Interviewer: The target is a winged helix-turn-helix transcriptional regulator from an unclassified Streptomyces: MTRSRAHDPNVCGVTAAIAVIDGKWKTALLWTLETGPRRPGEMRRMLPGLTEKVLTQALREMEEDGLVLREVHDVRPLKTVYSLTGFGRDLCAALAPLSDWGHRRLDGMAARVPVETAVRQDL

The starting binder is a nanobody, numbered sequentially along its chain: QVQLQESGGGLVQAGDSLRLSCAASGRFFRDLIIGWFRQAPGKEREFVAASGRSTYYADSVKGRFTISRNNAKNTVYLQMNSLKPEDTAVYYCVAGFNFFDDPSILRTNPNYWGQGTQVTVSS

Modelled complex:
């Protein structure tokens, strides 16, 4: 099965950006790596429910998309460390305003759910 | 890199109140669950409270402690009322990722630790 990672070259920039963070775990992995380089075991401990198979596939796709750098140190035992590339860090910076927007959306939802005295606010 | 800096510890008398602060650095403060553990002399670290989009408290402090956050200042507060000698401990600010909107996960999956601040409650 071929993954649908390449898109029509006429795809708009927002659609292209969303394609590289597609899936349950890639934004979470960006966040863990934004705070520093990580080994795969460390990332799994930070993200309960993330299986090794899913992590390996997500990291492979993120590497293919130029977001992460995989380093294998030739020491005994072998040590694999992932970090963000410059492009990956640029993506994290680009996601910050979107995250801010998302949190404003979530704040609006929370204010409306426990509504005993408050009128619905803007969203 | 997430950095956590506690302040506000000190010596107080039983029945007094004290407010601890935890300043967090990092781009995605709003995506962190931030809370508190404490370690009394000779005891293991124990969970106190956590703040994500909602709050979660250890039974031993419910009704007496209130956790809150100021997202504009990237700061989480622990308001401790009706202090008892058994609240004497080093209080640690801790953080974890809020991917599952469940502040109780901080109890089992703390990712980052502050240096601690001493709270001493005299009888």
């Amino acid at each position: 099965m071929t993954r649908s990672r390449a898109h029509d070259p006429n795809v708009c920039g927002v659609t292209a950006a969303i394609a590289v963070i597609d899936g349950k775990w890639k934004t979470a992995l960006l966040w863990t790596l934004e705070t520093g380089p990580r080994r795969p075991g460390e990332m799994r401990r930070m993200l309960p429910g993330l299986t090794e198979k899913v992590l390996t596939q997500a990291l492979r796709e993120m590497e293919e998309d130029g977001l992460v750098l995989r380093e294998v140190h030739d020491v005994r035992p072998l040590k694999t460390v992932y970090s963000l590339t410059g492009f990956g860090r640029d993506l994290c910076a680009a996601l910050a305003p979107l995250s801010d927007w998302g949190h404003r959306r979530l704040d609006g939802m929370a204010a409306r759910v426990p509504v005993e005295t408050a009128v619905r606010q803007d969203l | 890199q997430v950095q956590l800096q506690e302040s506000g510890g000190g010596l107080v008398q039983a029945g007094d109140s004290l407010r601890l602060s935890c300043a967090a650095s990092g781009r995605f403060f709003r995506d962190l669950i931030i809370g508190w553990f404490r370690q009394a002399p000779g005891k293991e670290r124990e969970f106190v409270a956590a703040s994500g989009r909602s709050t979660y408290y250890a039974d031993s402090v419910k009704g007496r402690f209130t956790i809150s956050r100021n997202n504009a200042k990237n700061t989480v507060y622990l308001q401790m009322n009706s202090l008892k000698p058994e609240d004497t401990a080093v209080y640690y600010c801790v953080a974890g990722f809020n991917f599952f909107d469940d502040p109780s996960i901080l109890r089992t999956n703390p990712n980052y630790w502050g240096q601690g601040t001493q709270v001493t409650v005299s009888s």

Where do they meet?

Designer: On a largely helical target surface. Trp31, Thr32, Thr35, Met46 and Leu47 form a mostly nonpolar patch, with Glu34, His103 and Asp107 offering polar partners. All structures and binding effects here are computed, not measured.

Interviewer: Does R30I/R53Y improve the fit?

Designer: No, predicted binding worsens. The binder's Arg30 in CDR1 and Arg53 in CDR2 both start out salt-bridged to target Asp107. Neutral replacements cannot supply that pairing, which may explain the drop, though the variant has no reliable pose.

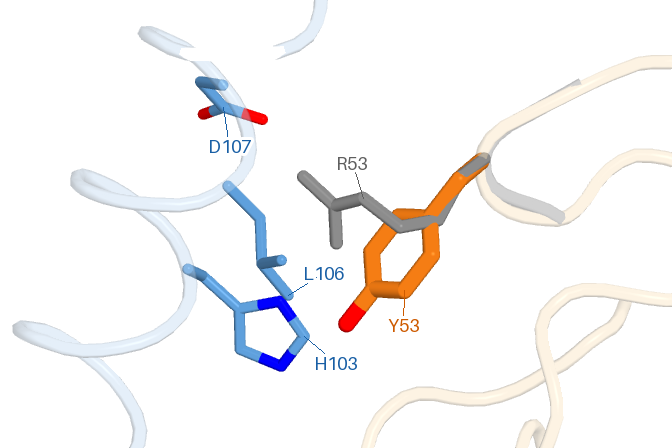
R53Y near target His103, Leu106 and Asp107, overlaid on the earlier pose, with the old side chain gray, the new orange and target residues blue. Throughout, dashed lines are the polar contacts of just the one model drawn; the text goes by what most predictions agree on, which may be fewer bonds.

Interviewer: What is the impact of D31Y/F97Y?

Designer: Predicted binding strength decreases. The binder's Asp31, in CDR1, hydrogen-bonds to target Trp31, Ser99 and His103, while Phe97, in CDR3, rests against target Trp31, Thr32 and Met46. Tyrosine could disrupt the polar network or bury an unpaired hydroxyl, but its placement is uncertain.

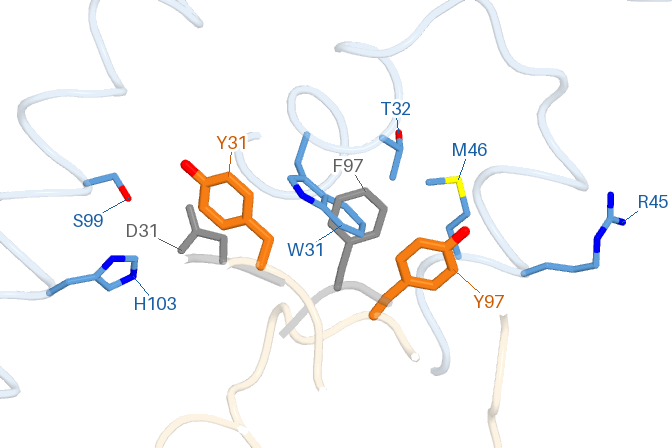
D31Y/F97Y with target Trp31, Thr32, Met46, Ser99 and His103.

Interviewer: Is R27I/F97S likely to hurt?

Designer: Yes, the prediction is weaker binding, with no dependable pose. The binder's Arg27, in CDR1, originally lies against target Ala93 and Ala96. Serine at 97 removes a whole ring from the nonpolar patch, a plausible cost, though either mutation could contribute.

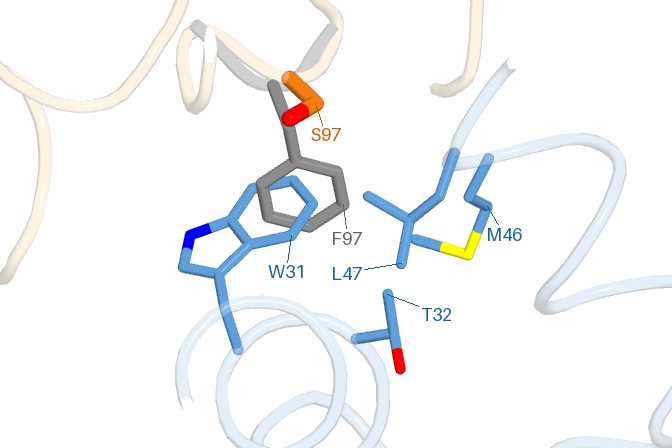
F97S with target Trp31, Thr32, Met46 and Leu47.

Interviewer: Does F28K/F97L make the binder stick better?

Designer: No, it is expected to bind worse. The binder's Phe28, in CDR1, touches target Trp31, Glu34, Ala96 and Ser99. Lysine brings charge there, and leucine offers less surface at 97. Losing both rings probably hurts, but the new arrangement is unresolved.

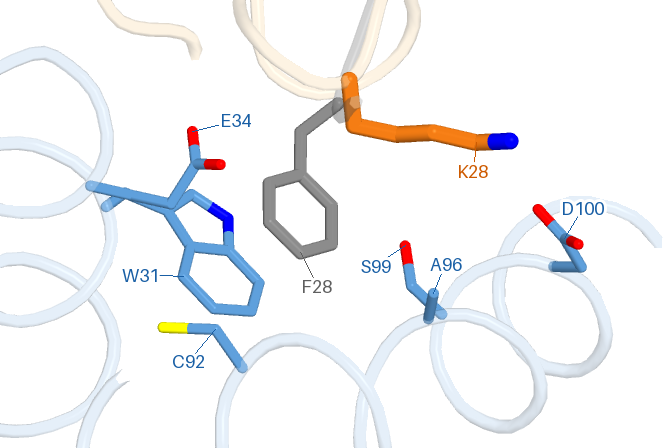
F28K overlaid on the earlier pose, near target Trp31, Glu34, Ala96 and Ser99.

Interviewer: In which direction does F97W/Y112F push binding?

Designer: Sharply upward, in the prediction. Trp97 keeps phenylalanine's partners, reaches target Thr35 and Leu47, and hydrogen-bonds to Thr32. Also in CDR3, Phe112 gives up tyrosine's hydrogen bond to target Arg38 but touches Met46 as well as Thr35. Fuller coverage of the patch seems to outweigh that loss and the loss of binder Arg53's salt bridge. The mutations share the credit, and this becomes the current lead.

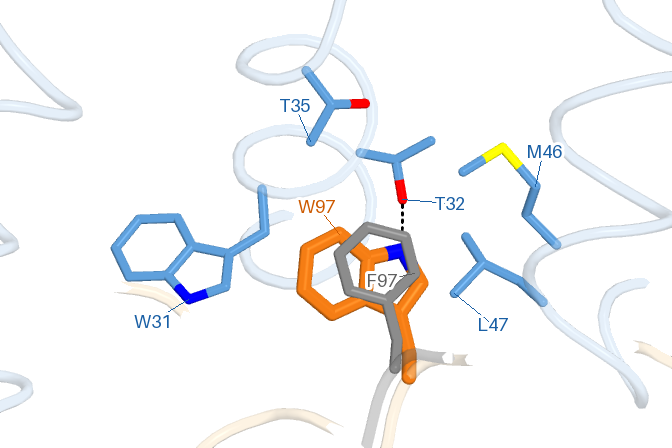
F97W with target Trp31, Thr32, Thr35, Met46 and Leu47.

Interviewer: Would R27Y/N109W help or hurt?

Designer: Hurt badly, by prediction. In the current lead, Arg27 touches target Trp31 and Ala96 and forms a salt bridge with Glu34. The binder's Asn109, in CDR3, hydrogen-bonds to the target's Arg45 backbone and touches Pro48. Bulky rings may suit these polar roles poorly, though no trustworthy pose emerges.

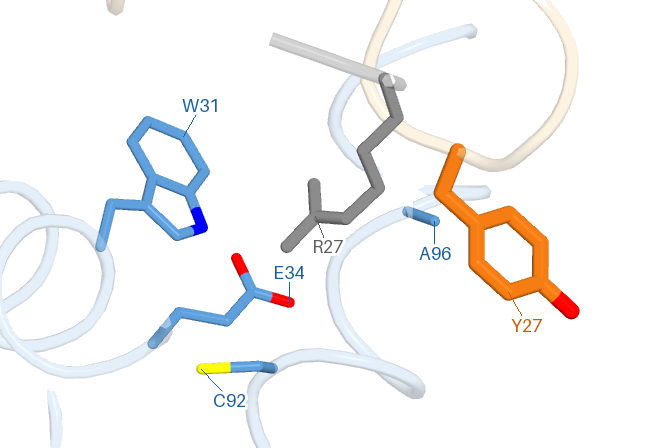
R27Y with target Trp31, Glu34, Cys92 and Ala96.

Interviewer: Does R27L/F99Y improve complementarity?

Designer: No, modelled binding is much worse. Leu27 touches target Glu34 and Cys92 but cannot form the salt bridge. In CDR3, Phe99 sits against target Ala28, Trp31 and Leu47, whereas Tyr99 leaves the latter two and hydrogen-bonds to the Lys24 backbone. That bond apparently cannot repay the lost packing and charge pairing.

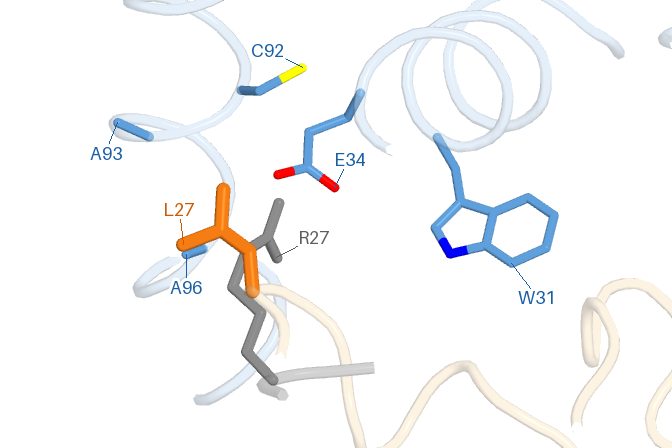
R27L with target Trp31, Glu34, Cys92 and Ala96.

Interviewer: How does F99W/F112Y affect binding strength?

Designer: Its predicted strength falls steeply, and the pose is uncertain. Tryptophan may fit poorly where binder Phe99 nestles. Restoring tyrosine at 112 also returns a hydroxyl to a ring that now touches target Met46, so the cause is ambiguous.

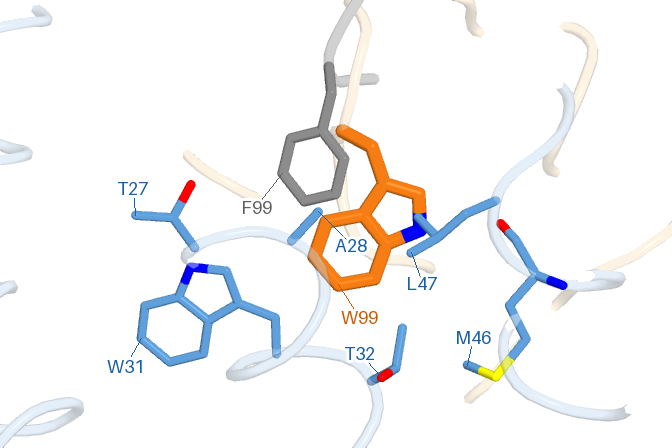
F99W with target Ala28, Trp31, Met46 and Leu47.

Interviewer: Is N111Q/F112I likely to harm the interaction?

Designer: Yes, a large loss is predicted. In CDR3, Gln111 touches target Met46 just as asparagine does, but Ile112 keeps only Thr35. Binder Arg27 also loses its salt bridge. Perhaps the ring at 112 helps hold the whole binder in position.

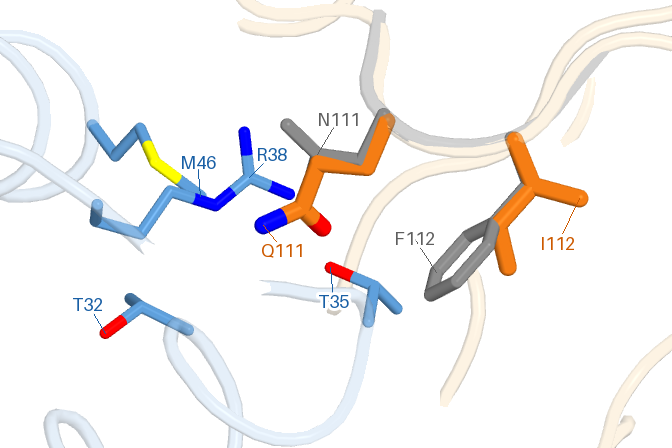
N111Q/F112I near target Thr35, Arg38 and Met46, with the old binder overlaid on the new pose.

Interviewer: Does R27L/T55K give a tighter hold?

Designer: No, the computed hold is far weaker. Binder position 55, in CDR2, makes no lasting contact as threonine or lysine. Leu27 merely touches target Glu34, and binder Trp97 slips off target Met46. The missing salt bridge is again a suspect, although lysine could act indirectly.

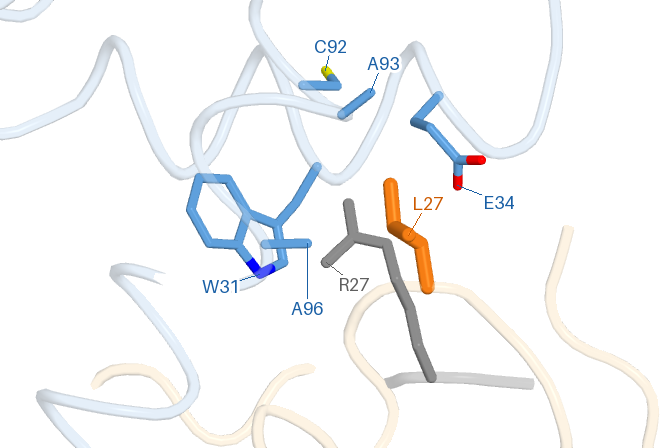
R27L beside target Trp31, Glu34, Ala93 and Ala96.

Interviewer: Which way does D31N/F112Y move binding?

Designer: Far downward, as modelled, with no settled pose. The current lead's Asp31 accepts hydrogen bonds from target Trp31 and His103. Asparagine is similar in size but swaps an acceptor oxygen for a donor group, which may spoil that pairing. Tyr112 could also be responsible.

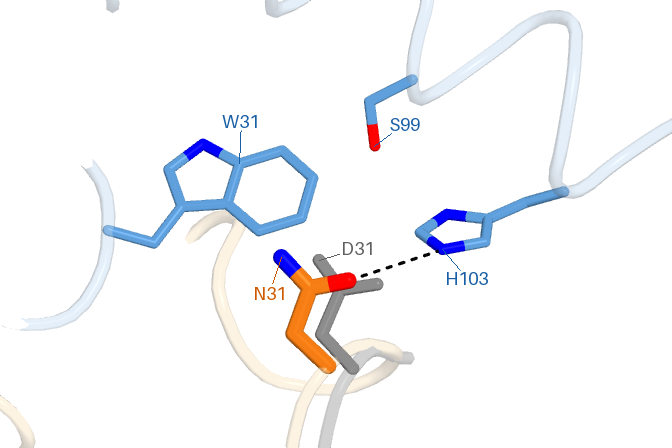
D31N with target Trp31, Ser99 and His103.

Interviewer: Would R27G/D31E help or hurt the interaction?

Designer: It is predicted to hurt greatly. Gly27 loses arginine's hold on the target. The longer Glu31 hydrogen-bonds to target Ser99 and His103 but no longer to Trp31, so keeping the charge does not preserve the geometry. Either change could matter.

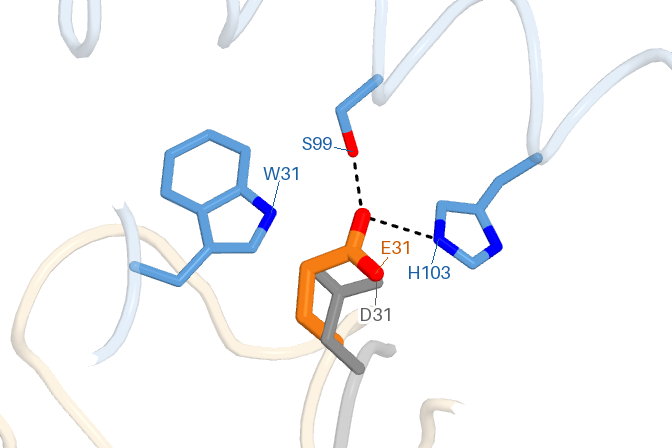
D31E with target Trp31, Ser99 and His103.

Interviewer: Does R30S/R53Y make a better match?

Designer: No, expected binding drops heavily. Ser30 still touches target His103 but loses the salt bridge to Asp107. Binder Arg53 only grazes target Leu106 in the current lead, and tyrosine makes only glancing contacts too. That points toward Arg30, without isolating it.

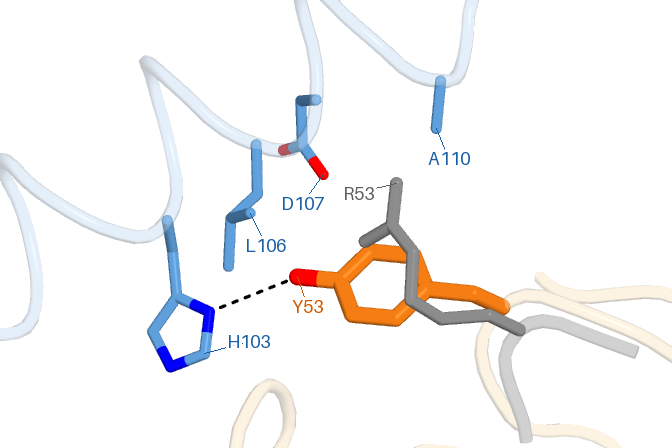
R53Y with target His103, Leu106 and Asp107.

Interviewer: What does F100I/N111S do to binding strength?

Designer: Predicted strength increases. In CDR3, Phe100 leans on target Lys24 and Trp25, while Ile100 has no consistent partner. Ser111 retains asparagine's contact with target Met46. These contacts do not explain the gain, and neither mutation can claim it alone. This variant becomes the current lead.

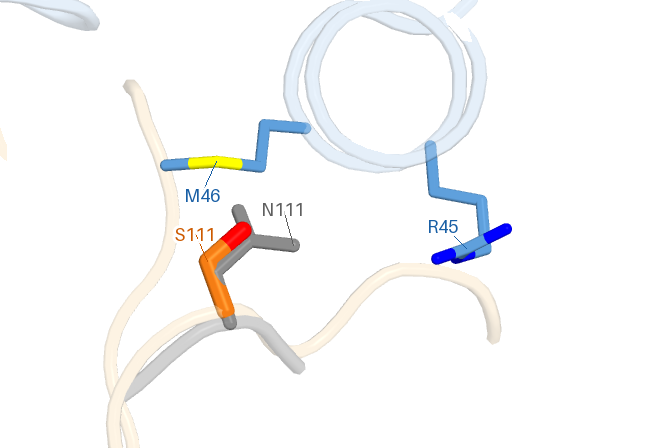
N111S with target Arg45 and Met46.

Interviewer: Is F99M/F112R likely to hurt?

Designer: Yes, severely, according to the prediction. Flexible methionine replaces the ring against target Ala28, Trp31 and Leu47, and arginine brings positive charge beside Met46, near target Arg38. Both plausibly unsettle the patch, but no convincing pose is available to confirm it.

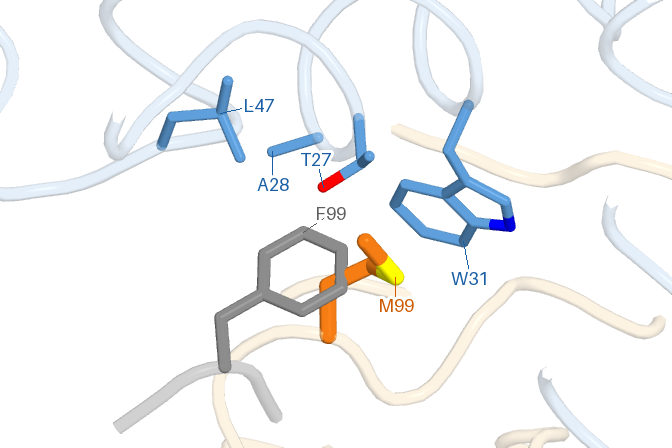
F99M with target Ala28, Trp31 and Leu47.

Interviewer: Which design is best overall?

Designer: The one carrying F97W/F100I/N111S/Y112F, with a confidently modelled interface and far better predicted binding than the start: QVQLQESGGGLVQAGDSLRLSCAASGRFFRDLIIGWFRQAPGKEREFVAASGRSTYYADSVKGRFTISRNNAKNTVYLQMNSLKPEDTAVYYCVAGWNFIDDPSILRTNPSFWGQGTQVTVSS

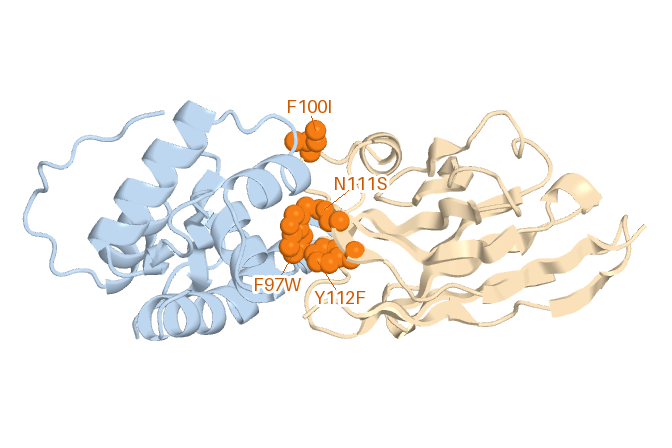
The final complex, with the target pale blue, the binder pale orange and changed side chains as orange spheres.

Interviewer: What does this target want from a binder?

Designer: The predictions favor an aromatic core, with binder Trp97, Phe99, Phe112 and Phe28 covering the patch around target Trp31, Thr35, Met46 and Leu47. Around it they favor matched polar groups: binder Arg27 with target Glu34, Arg30 with Asp107, Asp31 with Trp31 and His103, and Asn109 with the Arg45 backbone. Binder position 100 needs no ring, and serine suffices at 111.

Mutations come in pairs, so individual roles remain inferences. Still, the predictions argue against neutralizing Arg27 or Arg30, altering Asp31, or giving the core smaller, charged or hydroxyl-bearing side chains.